The target is a response regulatory domain-containing protein from Candidatus Campbellbacteria.

Target sequence: MKKTILIIEDFAELLRLWKKLLSNEAFVLTAETLQQAEELFQRHKKEIDLIAVDGEVNGPVNNTVILIKKITEEFPSAKILAISGDDNNNKILINAGCGHSVTKPDTWKKIAELLA

Starting minibinder, 94 residues: MRRLDVTVTSSTSSARAVVENDGDRVRLVSTFVSDGRESRQVIEGTTLRDVAAEYIRRYLDSGSDDPVPAVVGQQLVAYARSPAPEARITYVID

Here is the predicted structure of the unmutated complex.
């Protein structure tokens, strides 16, 4: 049975790339804004197996911390993967509730690993 | 001037992308080798982000399933988000 992932990233072409690479392994929901991410989370939270979230979505670095905390509060069993440009920013996202982290070049491989 | 030199290889194919940003213009030159065939492309734009987006768009439009250019695209985006004055990356897909 295919797993469902939500990927939150403001770079549209990168979302399309990741969706193509992962489509044989998962149902991929994509959000380019924090508002879209909230809507998809609320609609699908019981079905989502993994949430991959960039630390920066149309705003300042780590502007997704509030969303991560909300997800963790509303769905404590959620598996959340932090995506950022460096290890220091990933530590901030882990402190907000992410159980995993990755940098951008390795994101596709890390998602595949977590879904296996 | 900012410059990225990325080489990505797999057992069957390889790609190299060189991106130069002189402050006014960004120019990417990439080569892709698969099945003994080589192709080359040049992308120009005003920002690293625009060039990265166009590279990925061309890959997606090509219909290719080869992961080598996909990894190049990810490296371009990472560099565009946090560009160093000089970066050289070699990445191997098992």
């Amino acid at each position: 049975m295919k797993k469902t992932i939500l990927i939150i990233e403001d770079f549209a072409e990168l979302l399309r790339l990741w969706k193509k690479l992962l489509s044989n392994e998962a149902f991929v929901l994509t959000a380019e804004t924090l508002q879209q991410a909230e809507e998809l989370f609320q609609r699908h939270k019981k079905e989502i197996d993994l949430i991959a979230v960039d630390g920066e979505v149309n705003g300042p670095v780590n502007n997704t911390v509030i969303l991560i905390k909300k997800i963790t509060e509303e769905f404590p069993s959620a598996k959340i993967l932090a995506i950022s440009g460096d290890d220091n920013n990933n530590k901030i996202l882990i402190n907000a509730g992410c159980g995993h982290s990755v940098t951008k070049p390795d994101t596709w491989k890390k998602i595949a690993e977590l879904l296996a | 001037m900012r410059r990225l030199d990325v080489t990505v290889t797999s057992s069957t194919s390889s790609a190299r992308a060189v991106v130069e940003n002189d402050g006014d213009r960004v120019r990417l030159v990439s080569t892709f080798v698969s099945d003994g065939r080589e192709s080359r492309q040049v992308i120009e734009g005003t920002t690293l982000r625009d060039v990265a987006a166009e590279y990925i768009r061309r890959y997606l439009d090509s219909g290719s399933d080869d992961p080598v250019p996909a990894v190049v695209g990810q490296q371009l985006v990472a560099y565009a988000r946090s560009p160093a004055p000089e970066a050289r990356i070699t990445y191997v897909i098992d």

The target's site combines a nonpolar surface (Phe11, Leu14, Leu17, Trp18, Leu21, Pro105, Trp108) with an acidic cluster (Glu9, Asp10, Asp54, Glu56) and other charged residues, including Glu13, Arg16 and Lys20. The binder meets it mainly with two helices.

All complexes here are modelled, and all outcomes are computed rather than measured. Each mutant is made from, and compared with, the best design so far, called the template; only improvements are carried forward.

## Mutant 1: Ser64

Alanine goes in place of Ser64, a binder loop residue whose backbone hydrogen-bonds to target Lys20. Predicted binding is indistinguishable from the template's. The bond persists, presumably because it needs no side-chain hydroxyl.

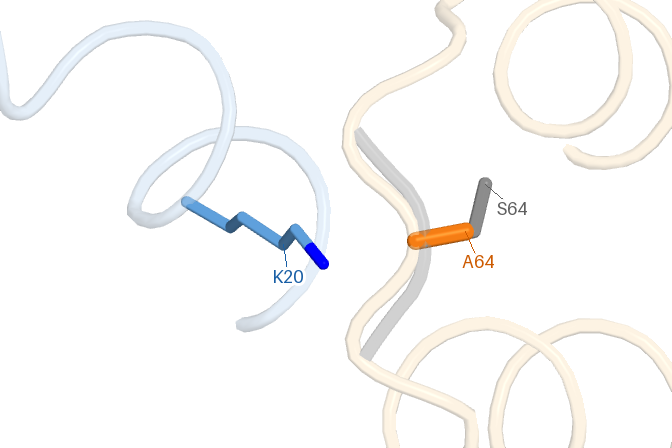
Alanine (new, orange) in place of Ser64 (old, gray), beside Lys20 (target, blue). In every panel, a dashed line is a polar contact in that particular model; a bond that most other predictions lack is treated as absent in the text.

## Mutant 2: Val77

The edit is alanine in place of Val77, which rests on target Phe11, Leu14 and Lys104 from the second helix. It is predicted to make the binder bind better, and enters the template. Alanine keeps Phe11 and Leu14, while binder Arg81 gains a salt bridge to target Glu56. A smaller side chain may let the helix settle closer.

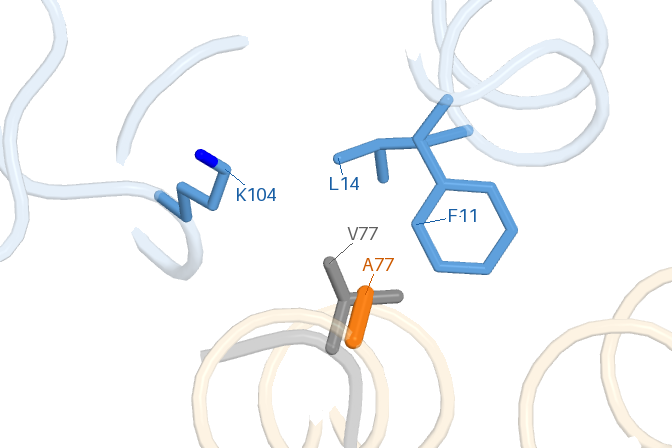
Alanine in place of Val77, with target Phe11, Leu14 and Lys104.

## Mutant 3: Arg49 and Ala53

The first helix takes methionine in place of Arg49 and glutamine in place of Ala53. Both originals touch target Phe11; the arginine also hydrogen-bonds to the Asp10 backbone, and the alanine meets Glu13. The modelled interaction loses strength. Packing survives but the hydrogen bond disappears, a plausible cost, though either edit could be responsible.

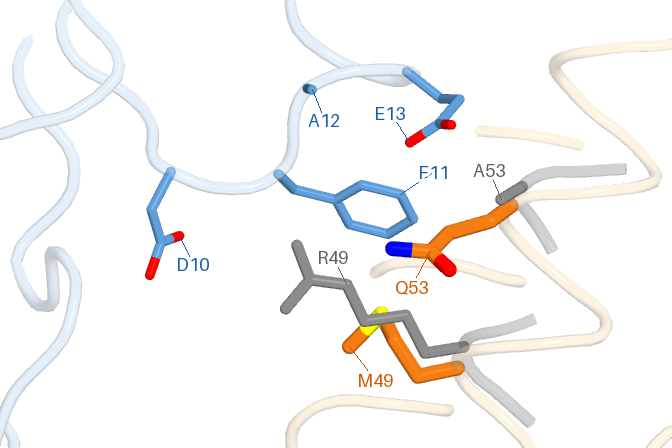
Binder Met49 and Gln53, with target Asp10, Phe11 and Glu13.

## Mutant 4: Ala53 and Ala77

Isoleucine goes in place of Ala53, against target Phe11 and Glu13, and asparagine in place of Ala77, against Phe11 and Leu14. Predicted affinity decreases sharply. Asparagine hydrogen-bonds to target Lys104 but leaves Leu14, and binder Arg49 and Arg81 lose their bonds to target Asp10 and Glu56, respectively. The combined bulk may displace the helices.

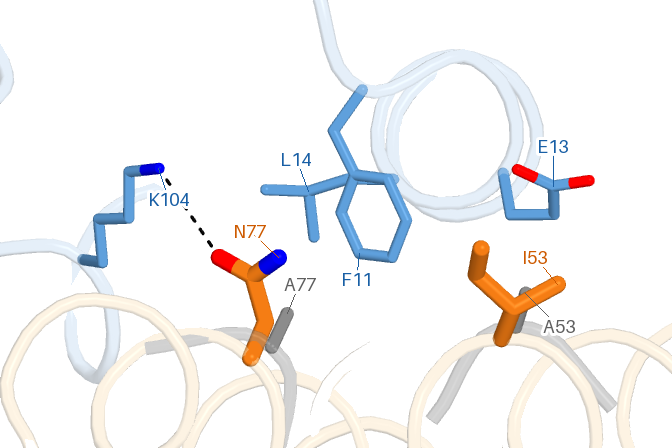
Binder Ile53 and Asn77, with target Phe11, Glu13, Leu14 and Lys104.

## Mutant 5: Ala53 and Ala77

The same positions flanking target Phe11 receive arginine in place of Ala53 and isoleucine in place of Ala77. Binding is predicted to be far looser. The arginine leaves Phe11 and pairs with target Glu13, while binder Arg57 loses that salt bridge and Arg49 its hydrogen bond. Isoleucine keeps alanine's partners, but crowding is again plausible.

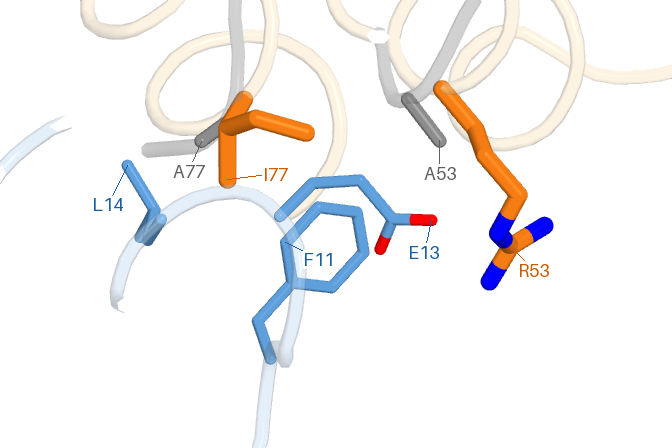
Binder Arg53 and Ile77, with target Phe11, Glu13 and Leu14.

## Mutant 6: Ile56

Valine stands in place of Ile56, a first-helix residue lying against target Glu13 and Leu17. The mutant is expected to bind worse. Both contacts remain, so the shorter side chain may simply fill the space less well.

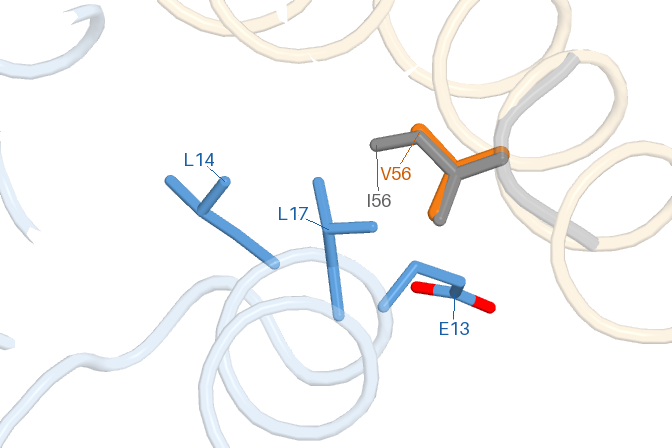
Valine in place of Ile56, with target Glu13, Leu14 and Leu17.

## Mutant 7: Tyr59 and Ala77

Valine goes in place of Tyr59, a first-helix partner of target Leu17, and leucine in place of Ala77, beside target Phe11 and Leu14. The computed interaction loses much strength. Valine scarcely reaches Leu17. Leucine retains both partners, but binder Ala53 leaves Phe11 and Arg49 loses its hydrogen bond, suggesting that the pair unseats the first helix.

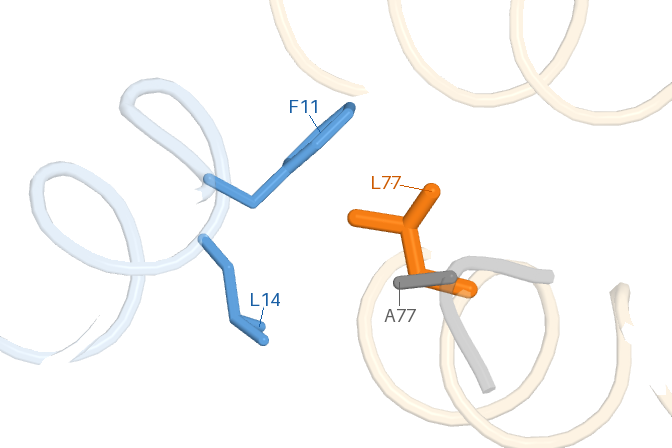
Leucine in place of Ala77, with target Phe11 and Leu14.

## Mutant 8: Leu60 and Tyr91

This mutant has alanine in place of Leu60, which spans target Arg16, Leu17 and Lys20, and lysine in place of Tyr91, a strand residue grazing target Asp106. Predicted affinity is maintained. Alanine packs less widely, but salt bridges now join binder Lys91 to Asp106 and binder Asp61 to Arg16, perhaps compensating.

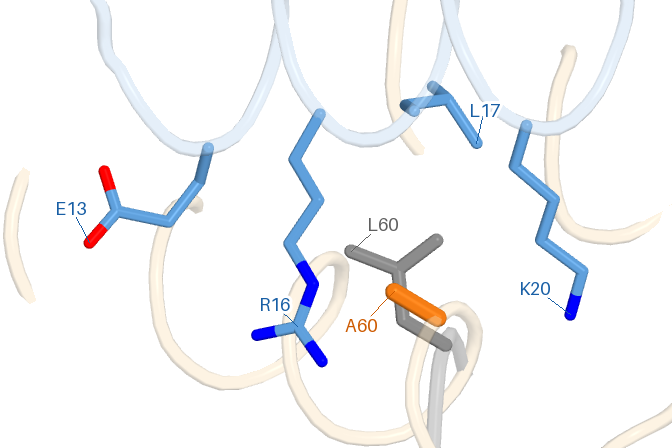
Alanine in place of Leu60, with target Arg16, Leu17 and Lys20.

## Mutant 9: Ile56 and Tyr59

Lysine in place of Ile56 and aspartate in place of Tyr59 alter two partners of target Leu17. The prediction is for far looser binding. No reliable bound arrangement emerges, so the new contacts are unknown; burying charges against leucine is probably costly.

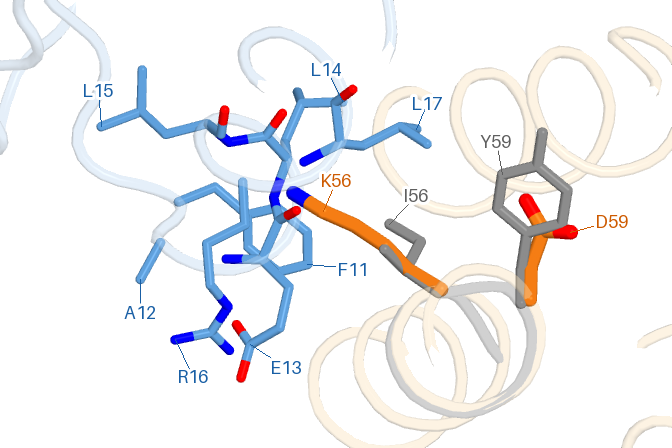
Binder Lys56 and Asp59, overlaid on the template's pose, with target Phe11 through Leu17.

## Mutant 10: Pro67 and Ser82

Leucine goes in place of Pro67, which touches target Trp108 from the second helix, and arginine in place of Ser82, a loop residue without a lasting partner. The binder is predicted to bind better, and both edits join the template. Leucine keeps Trp108, arginine remains unengaged, and binder Gln75 hydrogen-bonds to the target's Pro105 backbone. Helix geometry or long-range charge attraction might contribute; the contacts cannot apportion credit.

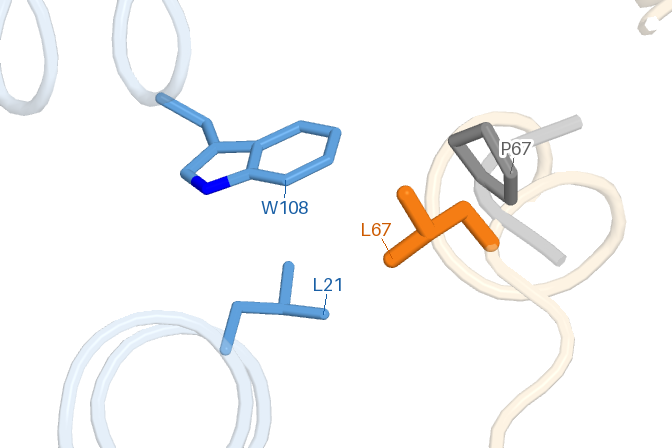
Leucine in place of Pro67, with target Leu21 and Trp108.

## Mutant 11: Gln74

The second helix takes methionine in place of Gln74, which hydrogen-bonds to target Trp18 and the backbones of Pro105 and Trp108. The modelled interaction gains strength, making this the template. Methionine nestles among target Leu17, Trp18, Leu21, Pro105 and Trp108. This largely nonpolar pocket apparently rewards hydrophobic burial over hydrogen bonds that water could also supply.

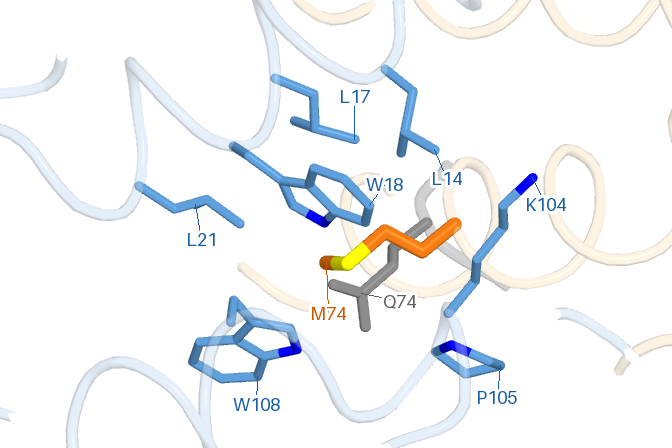
Methionine in place of Gln74, with target Leu17, Trp18, Leu21, Pro105 and Trp108.

## Mutant 12: Tyr59

Glutamine goes in place of Tyr59, which leans on target Leu17. Computed affinity is maintained. Glutamine finds no stable partner, but binder Ala70 reaches Leu17 and binder Asp65 pairs with target Lys20, possibly offsetting the loss.

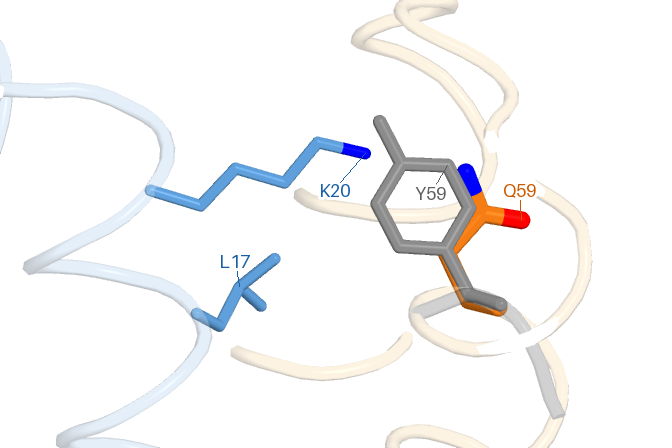
Glutamine in place of Tyr59, with target Leu17 and Lys20.

## Mutant 13: Tyr59 and Asp65

Lysine goes in place of Tyr59, on target Leu17, and isoleucine in place of Asp65, a loop residue brushing target Lys20. Predicted binding is about the same as the template's. The new lysine sits free, while isoleucine covers target Leu17, Lys20 and Leu21. Losses elsewhere, including binder Ala77's contact with target Leu14, may cancel that gain.

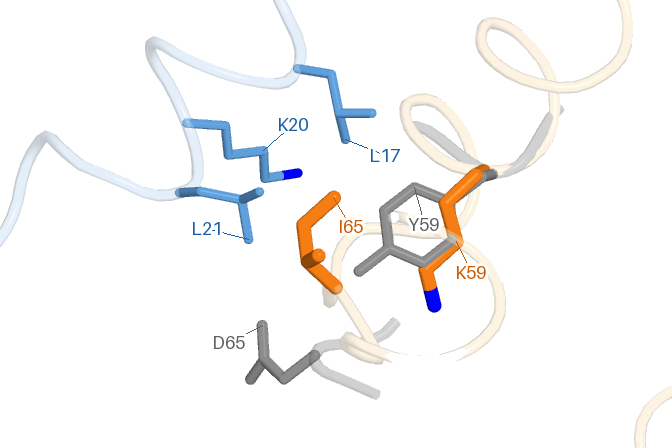
Binder Lys59 and Ile65, with target Leu17, Lys20 and Leu21.

## Mutant 14: Arg57

The first helix carries methionine in place of Arg57, the salt-bridge partner of target Glu13. The mutant is expected to bind no differently. Methionine lies along target Glu13 and Arg16, suggesting that packing can substitute for this ion pair.

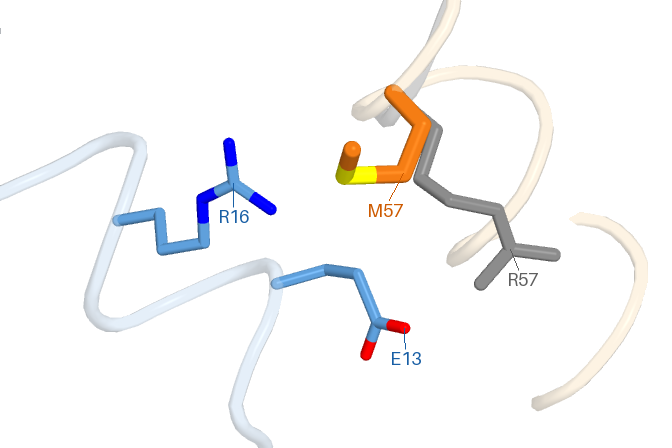
Methionine in place of Arg57, with target Glu13 and Arg16.

## Mutant 15: Met74 and Arg81

Alanine goes in place of Met74, in the nonpolar pocket, and lysine in place of Arg81, a loop residue bridging target Asp10, Asp54 and Glu56. The predicted interaction loses strength. Lysine still pairs with target acids, now Glu9, Asp10 and Asp54, whereas alanine hardly reaches the pocket walls. The vacancy is the likelier cause, though neither edit is isolated.

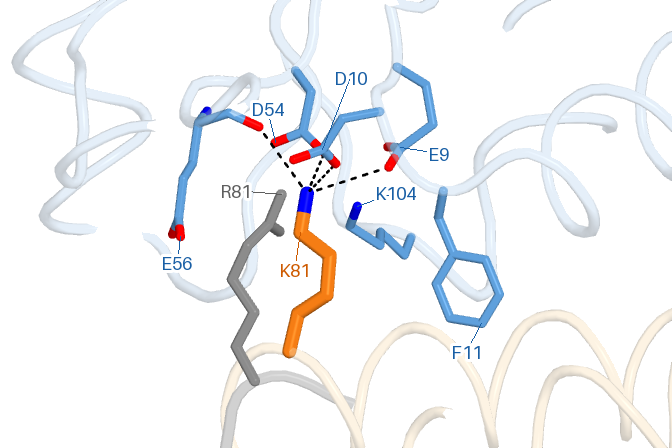
Lysine in place of Arg81, with target Glu9, Asp10, Asp54 and Glu56.

## Mutant 16: Met74

Leucine stands in place of Met74, in the pocket lined by target Trp18, Pro105 and Trp108. Predicted affinity decreases. Leucine misses Pro105, binder Leu67 leaves Trp108, and binder Tyr91 loses a hydrogen bond to target Asp106. A branched side chain probably fits less well than flexible methionine.

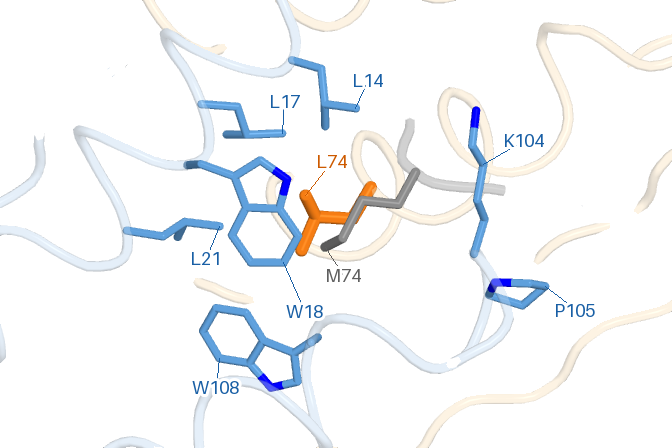
Leucine in place of Met74, with target Trp18, Pro105 and Trp108.

## Mutant 17: Arg57

Asparagine goes in place of Arg57, which pairs with target Glu13. Modelled binding is indistinguishable from the template's. Asparagine instead hydrogen-bonds to target Arg16, again suggesting a replaceable salt bridge.

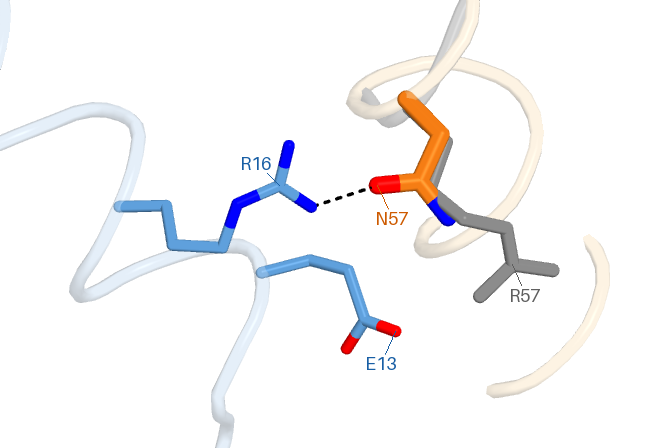
Asparagine in place of Arg57, with target Glu13 and Arg16.

## What the target wants

The best design is mutant 11, predicted to bind far better than the start. It carries Leu67, Met74, Ala77 and Arg82.

Final sequence: MRRLDVTVTSSTSSARAVVENDGDRVRLVSTFVSDGRESRQVIEGTTLRDVAAEYIRRYLDSGSDDLVPAVVGMQLAAYARRPAPEARITYVID

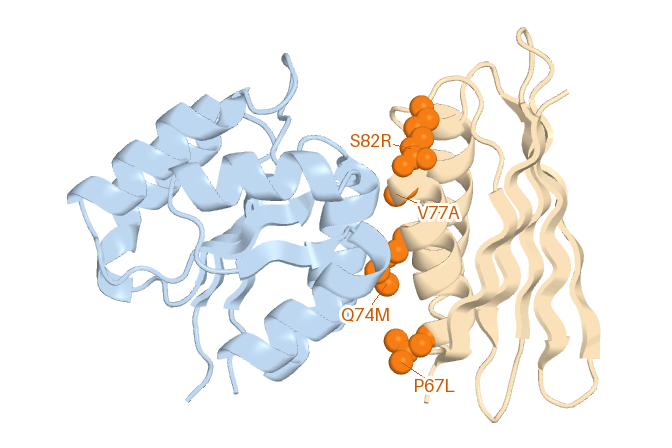
The final complex, with the target pale blue, the binder pale orange and its changed side chains as orange spheres.

The predictions favor a closely fitted nonpolar core on the binder: methionine at 74 for the tryptophan-lined pocket, isoleucine at 56 against target Leu17, and alanine at 77 over target Phe11 and Leu14. Binder Leu67 and Arg82 are favored as a pair. The best model also retains a small Ala53, Arg49 bonded to the target's Asp10 backbone, and a positive Arg81 facing the acidic cluster, although none is tested alone.

Binder positions 57 and 64 tolerate the replacements tried, as does 59 with glutamine; 60, 65 and 91 tolerate change in paired edits. The predictions argue against shortening Ile56 or putting leucine at 74, and most strongly against combinations that enlarge 77 or put charges at both 56 and 59.